VOC domain-containing protein and a nanobody: which mutations help?

The target is a VOC domain-containing protein from Bacteria.

Target sequence: MKFNHQALLVNDLNLSGDFYRDILGLEEIEVGAGQNPPKRWFKNNQGIEMHLIFTKQKLSVLPKGIHMAFTAKNFDEFINHLKNKNIKFSNWKGDEYKIQIRNDGYKQIFFQDPQGYWIEVRQY

Starting nanobody, the first working design: QVQLQESGGGLVQAGGSLRLSCAASGRTFSIFYMGWFRQAPGKEREFVAAVYVPLGRTYYADSVKGRFTISRDNAKNTVFLQMNSLKPEDTAVYYCAGSSGLRFSGGSEDYDYWGKGTQVTVSS

Structure prediction before any mutation:
């Protein structure tokens, strides 16, 4: 089985889509499905897709253990990007602006998108 | 701890313009939305305008659309409210506000940080 895509329900498609495009640097692509409900699709540099799907339904905030993880091409540059955009990030336990150092020595951080979904960004 | 300080209020004739400023200091990375509320005597505090700090998306009350412009200085944690075509009904104390919420709200109860306010008086 190959990993194909992640789909996320969002209440604000424009804000969430702009977040993944401009903060995470994902490439927006044409939606290959019906436009009802409205959707925005993205891909990473490997062609793996992420699909945002609009909903009016009230959505619960998921725990941090349910998250997507991304590898940054340049981790330190991405950290500076988040700081410049005034986006709070933390280590696993939630210490603000602390970077998690894994046992293997690799760096990782956690933050939330506008919907409240948890995102991990890691060095490798 | 965030501190907000407004400036730029004053007396102006109807049809005139004013520019309000709000400087934020302290742990400003906690603020996802910065904006303005106003309160006229005997009335409830009402939403005027806000900006989503990470991406600069703006929000306006219907009563000020096309007349007021909110903007942010990317380098200085400062938000401005350019008020044009002022009317006597715009007379109020204008409050700067900040929210740590992930989603936009026009409700004053969802804002965590408040300035002391600056008086704007529009004479006929």
């Amino acid at each position: 089985m190959k990993f194909n895509h992640q789909a996320l329900l969002v209440n604000d498609l424009n804000l969430s889509g702009d977040f993944y495009r401009d903060i995470l640097g994902l490439e927006e692509i044409e939606v290959g499905a019906g436009q009802n409900p409205p959707k925005r699709w993205f891909k990473n540099n490997q062609g793996i897709e992420m699909h945002l799907i609009f909903t009016k339904q009230k959505l619960s905030v998921l725990p941090k253990g349910i998250h997507m993880a991304f590898t940054a091409k340049n981790f330190d540059e991405f950290i500076n990007h988040l700081k410049n955009k005034n986006i709070k990030f933390s280590n696993w336990k939630g210490d603000e602006y602390k970077i998690q150092i894994r046992n293997d020595g690799y760096k990782q951080i956690f933050f939330q998108d506008p919907q409240g979904y948890w995102i991990e960004v890691r060095q490798y | 701890q965030v501190q907000l300080q407004e400036s730029g209020g004053g007396l102006v004739q109807a049809g005139g313009s004013l520019r309000l400023s709000c400087a934020a200091s302290g742990r400003t990375f906690s603020i996802f939305y910065m904006g303005w509320f106003r309160q006229a005597p005997g009335k409830e505090r009402e939403f005027v305008a806000a900006v989503y700090v990470p991406l600069g998306r703006t929000y306006y009350a219907d009563s000020v659309k096309g007349r007021f412009t909110i903007s942010r200085d990317n380098a200085k944690n400062t938000v401005f409210l350019q008020m044009n075509s002022l009317k006597p009904e715009d007379t109020a104390v204008y409050y700067c506000a900040g929210s740590s919420g992930l989603r936009f709200s026009g409700g004053s109860e969802d804002y965590d940080y408040w300035g002391k306010g600056t008086q704007v008086t529009v004479s006929s």

Every structure and every verdict on binding below is a computer prediction, and none has been measured in a laboratory. Residues are numbered sequentially along each chain as shown.

1. The binder's F32 sits in CDR1, the first binding loop, lightly touching the target's N86, I87 and K88. G106, in CDR3, has no lasting contact with the target. Which direction does the predicted affinity for the target move with F to Y at position 32 and G to P at position 106? Upward, by a plain margin, so both mutations join the working design. Y32 now forms a side-chain hydrogen bond to the backbone of target K88, while P106 still touches nothing. F29 loses its packing on E96, and I31 its backbone hydrogen bond to N86. The likely reason for the gain is the hydroxyl that tyrosine adds, though the two mutations were not separated.

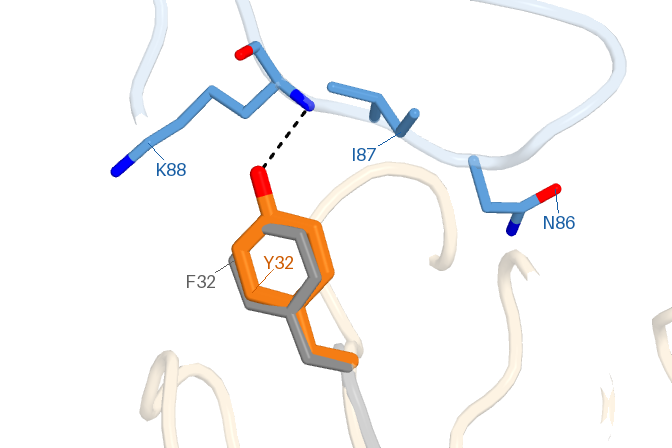
Close-up of F32Y beside target residues N86, I87 and K88, with the old side chain in gray, the new one in orange and the target in blue. Throughout, dashed lines are the polar contacts of just the one model drawn; the text follows the consensus of the predictions, so the two can differ.

2. Next come I to M at position 31 and Y to K at position 52. I31, in CDR1, has no steady contact in the working design, while Y52, in CDR2, lies against target L15, a greasy helix residue. Could you possibly give me your verdict on the pair: a help, a hindrance, or neither for binding the target? A hindrance, and a large one by prediction; the working design stays as it was. The model finds no placement it can trust for this variant, so there are no new contacts to read. One plausible reason is that lysine swaps an aromatic ring for a flexible charged chain beside L15.

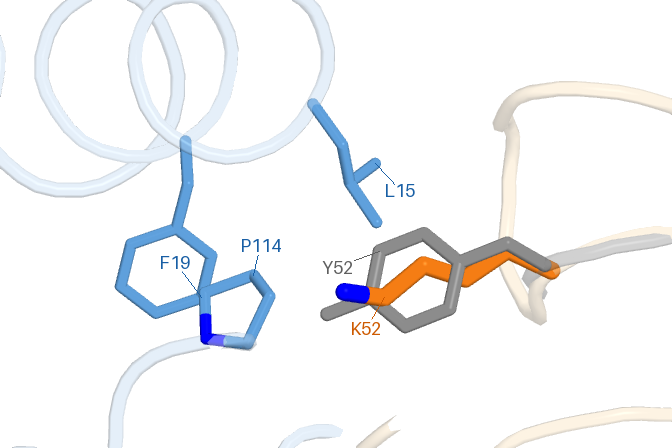
Close-up of Y52K, with the variant laid onto the earlier design's pose, near target residues L15, F19 and P114.

3. Y33, in CDR1, grazes target L15, and R103, in CDR3, hydrogen-bonds to target N11. Could I trouble you to assess whether Y to E at position 33 with R to K at position 103 turns this binder into a better or a worse binder? A much worse binder, the prediction says, and neither mutation is kept. E33 has no steady contact, and K103 rests against P114 instead of bonding to N11. Elsewhere, I31 gains a backbone hydrogen bond to N86, and R57 loses its salt bridge with D12. A negative charge in place of an aromatic ring probably suits the surroundings of L15 poorly, but the share owed to R103K is unknown.

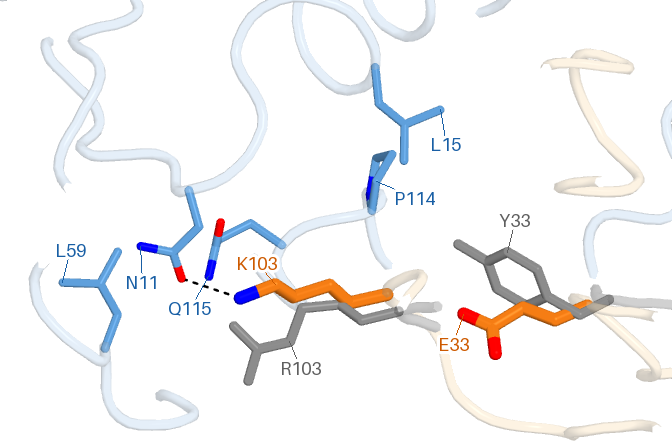
Close-up of Y33E and R103K near target residues N11, L15, L59, P114 and Q115.

4. This round returns to CDR2, where Y52 packs against target L15 and its neighbor V53 against target N86. Where does the variant with Y to I at position 52 and V to F at position 53 land relative to the working design? Far below it in predicted binding, so the working design is unchanged. Again the model offers no reliable pose. Isoleucine is greasy, like L15, so greasiness alone may not replace the aromatic ring of Y52; the larger F53 could also be to blame.

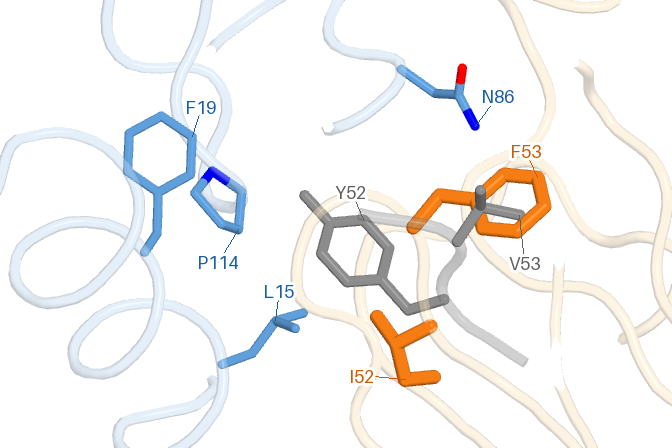
Close-up of Y52I and V53F near target residues L15, F19, N86 and P114.

5. T28 and S30 are small polar residues in CDR1, and each makes only light contact, T28 with target N86 and S30 with target E96. Does T to I at position 28 with S to N at position 30 weaken or strengthen predicted binding to the target? Neither; it's steady, and the working design carries on without them. I28 still brushes N86, while N30 brushes both K88 and E96. With contacts this slight before and after, a flat result is unsurprising.

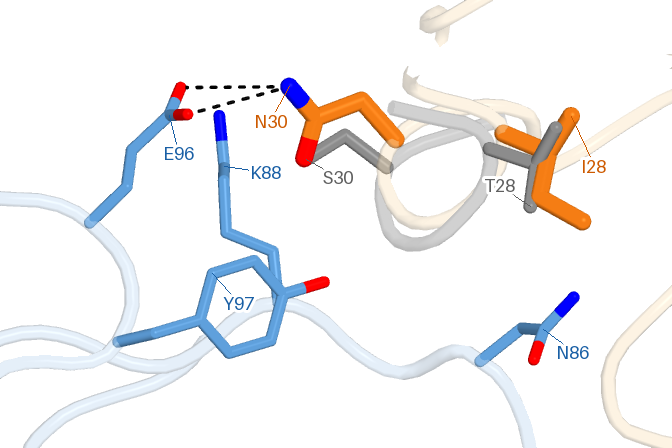
Close-up of T28I and S30N near target residues N86, K88, E96 and Y97.

6. L102, in CDR3, packs against target Q112, which lies on a strand. P106, introduced in round 1, still points at nothing on the target. Is the variant with L to G at position 102 and P to V at position 106 a stronger binder? No, it's predicted to be a far weaker one, and the working design stands. G102 only skims D113, P114, Q115 and G116, and V106 touches nothing. Y52 gains packing on P114, and R103 gains a side-chain hydrogen bond to the backbone of L59, yet neither rescues the design. Glycine has no side chain to fill the space leucine held, which may explain much of the loss.

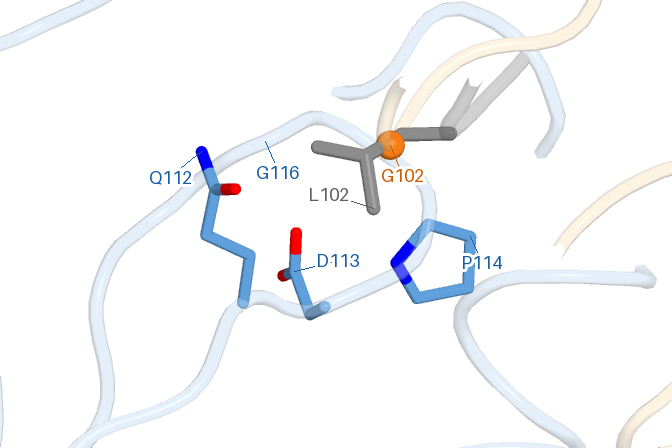
Close-up of L102G near target residues Q112, D113, P114 and G116.

7. F29, in CDR1, packs on target Y97, and L55, in CDR2, nestles against D18, F19 and I23 on a target helix. Which direction does the predicted affinity move with F to M at position 29 and L to F at position 55? Downward, and by a lot, so both are dropped. The contacts do not explain it: M29 packs on K83 and Y97 and adds a backbone hydrogen bond to Y97, F55 reaches L15 and D22 as well as its old partners, and R103 packs on P114. More contacts on paper do not guarantee a better design.

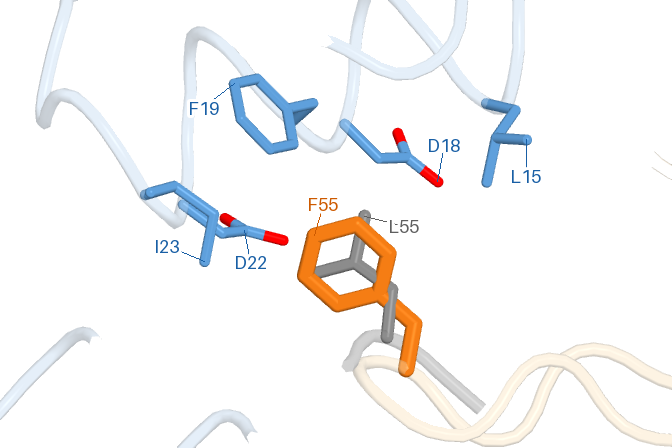
Close-up of L55F near target residues L15, D18, F19, D22 and I23.

8. Back in CDR1, T28 still brushes target N86, and S30 still brushes target E96. Could you give me your verdict on T to Y at position 28 with S to D at position 30: a help, a hindrance, or neither for binding the target? Neither, really, as far as the prediction can tell, and the working design is kept. Y28 packs on N86, as F29 now does too, but D30 places a negative charge close to the negative E96. The added packing and the repulsion may roughly cancel.

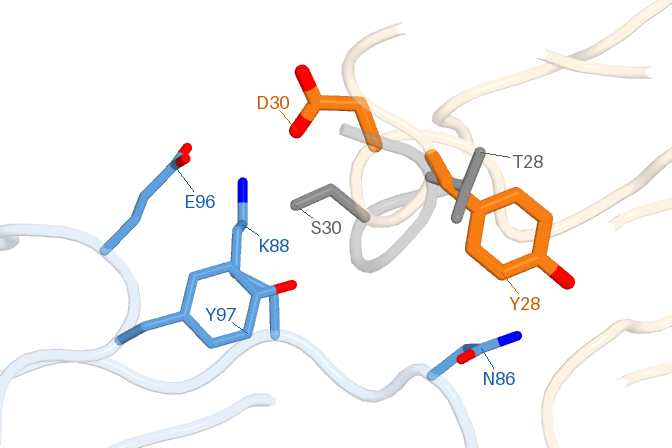
Close-up of T28Y and S30D near target residues N86, K88, E96 and Y97.

9. Two CDR2 residues change together here: Y52, which packs on target L15, and L55, which packs on D18, F19 and I23. Could I trouble you to assess whether Y to T at position 52 and L to R at position 55 make this a better or a worse binder? A much worse binder, by prediction, and the working design remains. No dependable pose emerges. The pair removes an aromatic ring and a greasy side chain from a patch that includes L15, F19 and I23, which probably costs packing.

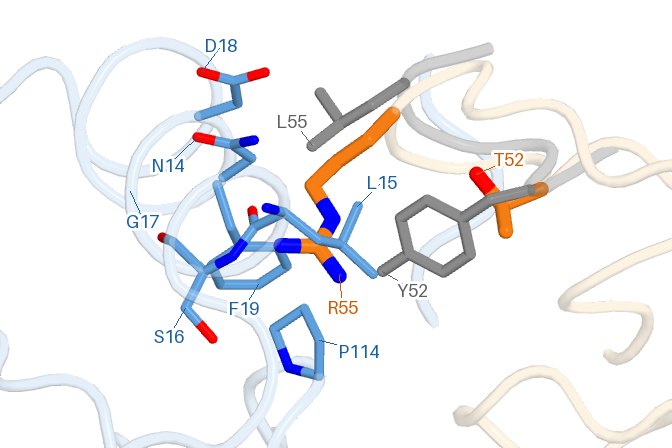
Close-up of Y52T and L55R, with the variant laid onto the earlier design's pose, near target residues N14, L15, S16, G17, D18, F19 and P114.

10. S30 lightly touches target E96, and L102 packs on target Q112. Where does the variant with S to T at position 30 and L to W at position 102 land relative to the working design? Far below it in predicted binding, so neither mutation is adopted. The model cannot place the variant with confidence. S30T is a small change, so the bulk of tryptophan at 102 is the likelier culprit, though the pair was never split.

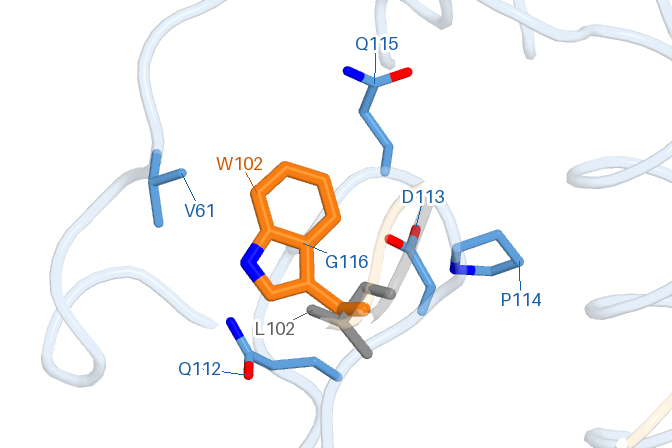
Close-up of L102W near target residues V61, Q112, D113, P114, Q115 and G116.

11. Y32, gained in round 1, bonds through its side chain to the backbone of target K88. Y59, in CDR2, lightly touches target D12 and L15. Does Y to D at position 32 with Y to N at position 59 weaken or strengthen predicted binding? It weakens it greatly, and the working design keeps both tyrosines. No trustworthy pose results. Two aromatic rings vanish at once, a likely loss of contact surface, but which matters more cannot be told.

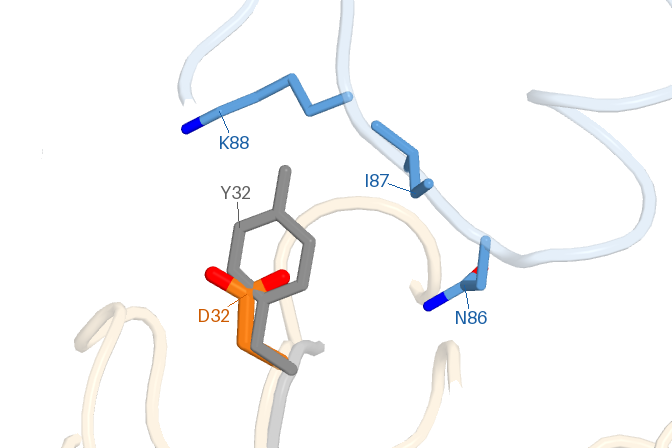
Close-up of Y32D near target residues N86, I87 and K88.

12. Y33 grazes target L15, and G107, in CDR3, has no steady contact. Is the variant with Y to W at position 33 and G to E at position 107 a stronger binder? Yes, plainly stronger by prediction, and both mutations enter the working design. W33 now packs properly on L15, while E107 touches nothing. R57 loses its salt bridge with D12, evidently a tolerable loss here. Tryptophan's larger aromatic surface is the probable source of the gain, with any effect of E107 unresolved.

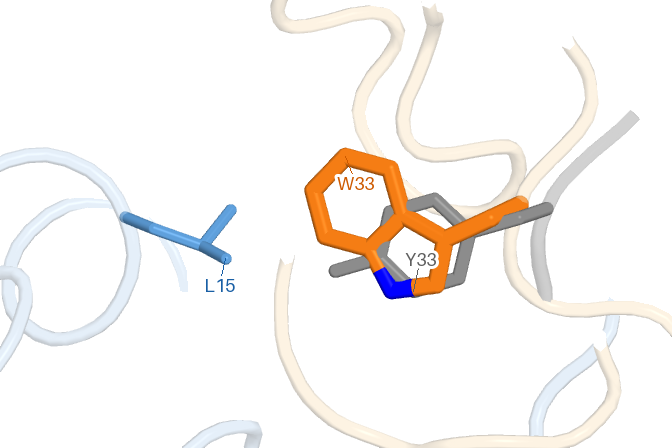
Close-up of Y33W near target residue L15.

13. In CDR3, S100 has no steady contact, and L102 packs on target Q112 and P114. Which direction does the predicted affinity move with S to E at position 100 and L to V at position 102? Upward, plainly, and both are carried forward. V102 keeps its packing on Q112 but not on P114, and E100 sits near E96, a pairing of like charges. F29 gains a backbone hydrogen bond to Y97, and R103 packs on Q115. Those last two contacts may contribute, but the direct changes at 100 and 102 do not explain the improvement.

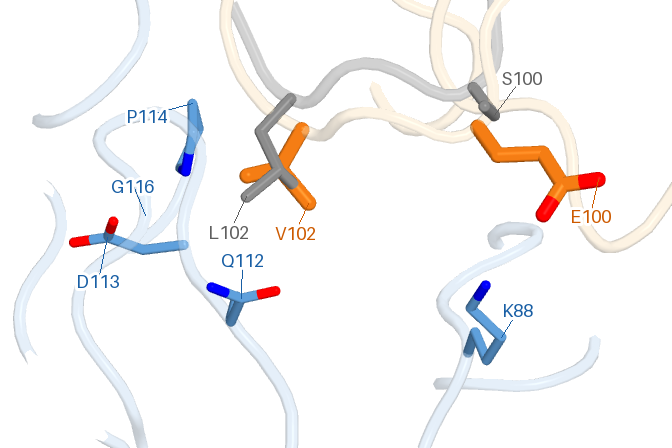
Close-up of S100E and L102V near target residues K88, Q112, D113, P114 and G116.

14. E107, from round 12, and its neighbor S108 both lie in CDR3 without steady contact with the target. What is your verdict on E to D at position 107 with S to A at position 108: a help, a hindrance, or neither? Neither, according to the prediction, and the working design is left alone. D107 and A108 touch nothing either, which fits the flat result.

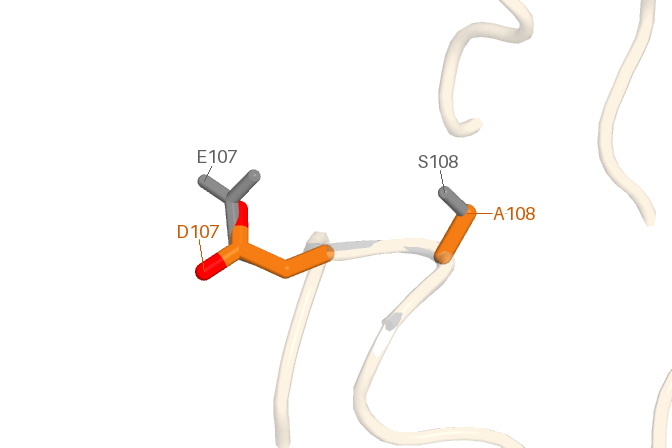
Close-up of E107D and S108A, with no target residue close enough to be drawn.

15. F29 packs on target Y97 and bonds to it through its own backbone, while E100 sits near the like-charged E96. Do F to Y at position 29 and E to Q at position 100 make a better or a worse binder? Neither; the variant is predicted to stay comparable, and the working design is retained. Y29 keeps both contacts with Y97, and Q100 has no steady contact. Tyrosine preserves the aromatic ring, which probably explains why position 29 tolerates it.

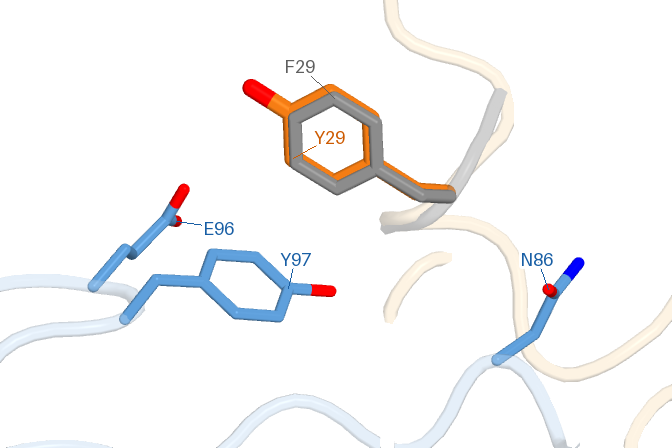
Close-up of F29Y near target residues N86, E96 and Y97.

The working design from round 13 is therefore the overall best, predicted to bind far better than the start. It carries F32Y, Y33W, S100E, L102V, G106P and G107E.

Final nanobody: QVQLQESGGGLVQAGGSLRLSCAASGRTFSIYWMGWFRQAPGKEREFVAAVYVPLGRTYYADSVKGRFTISRDNAKNTVFLQMNSLKPEDTAVYYCAGSEGVRFSPESEDYDYWGKGTQVTVSS

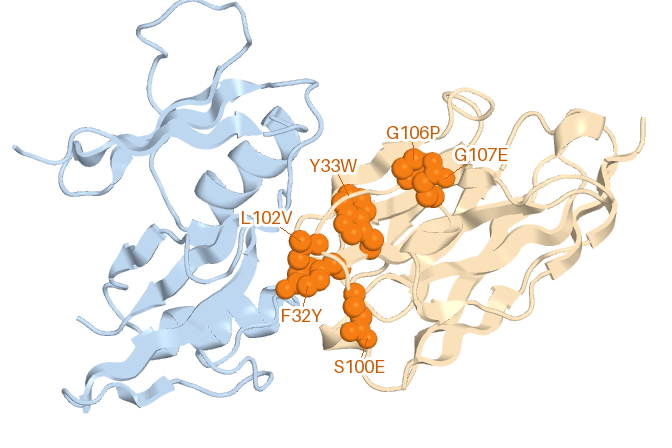
The whole final complex, with the target in pale blue, the binder in pale orange, and the side chains that differ from the start as orange spheres.

What does this target want from a binder? The predictions favor aromatic side chains around L15: tryptophan at 33 and tyrosine at 52. Every replacement tried at 52 (K, I and T) came in a pair that fell far, as did glutamate at 33. Position 55 looks best as leucine, against D18, F19 and I23; the pairs containing F or R there both failed. Tyrosine at 32 suits the K88 backbone, and an aromatic residue at 29 suits Y97. At 102, a mid-sized greasy residue, leucine or valine, is favored over glycine or tryptophan beside Q112.

Charge matters at the edges, where R27 pairs with E96 and R57 with D18 in the final model. Neither arginine was ever mutated, so their importance is inferred from contacts alone. Positions 28 and 30 accept several side chains with little predicted effect, and 107 and 108 look similarly relaxed. The things to avoid are charge at 33, loss of the ring at 52, and either an empty or an oversized side chain at 102. Because mutations always came in pairs, each lesson is a strong hint rather than an isolated proof.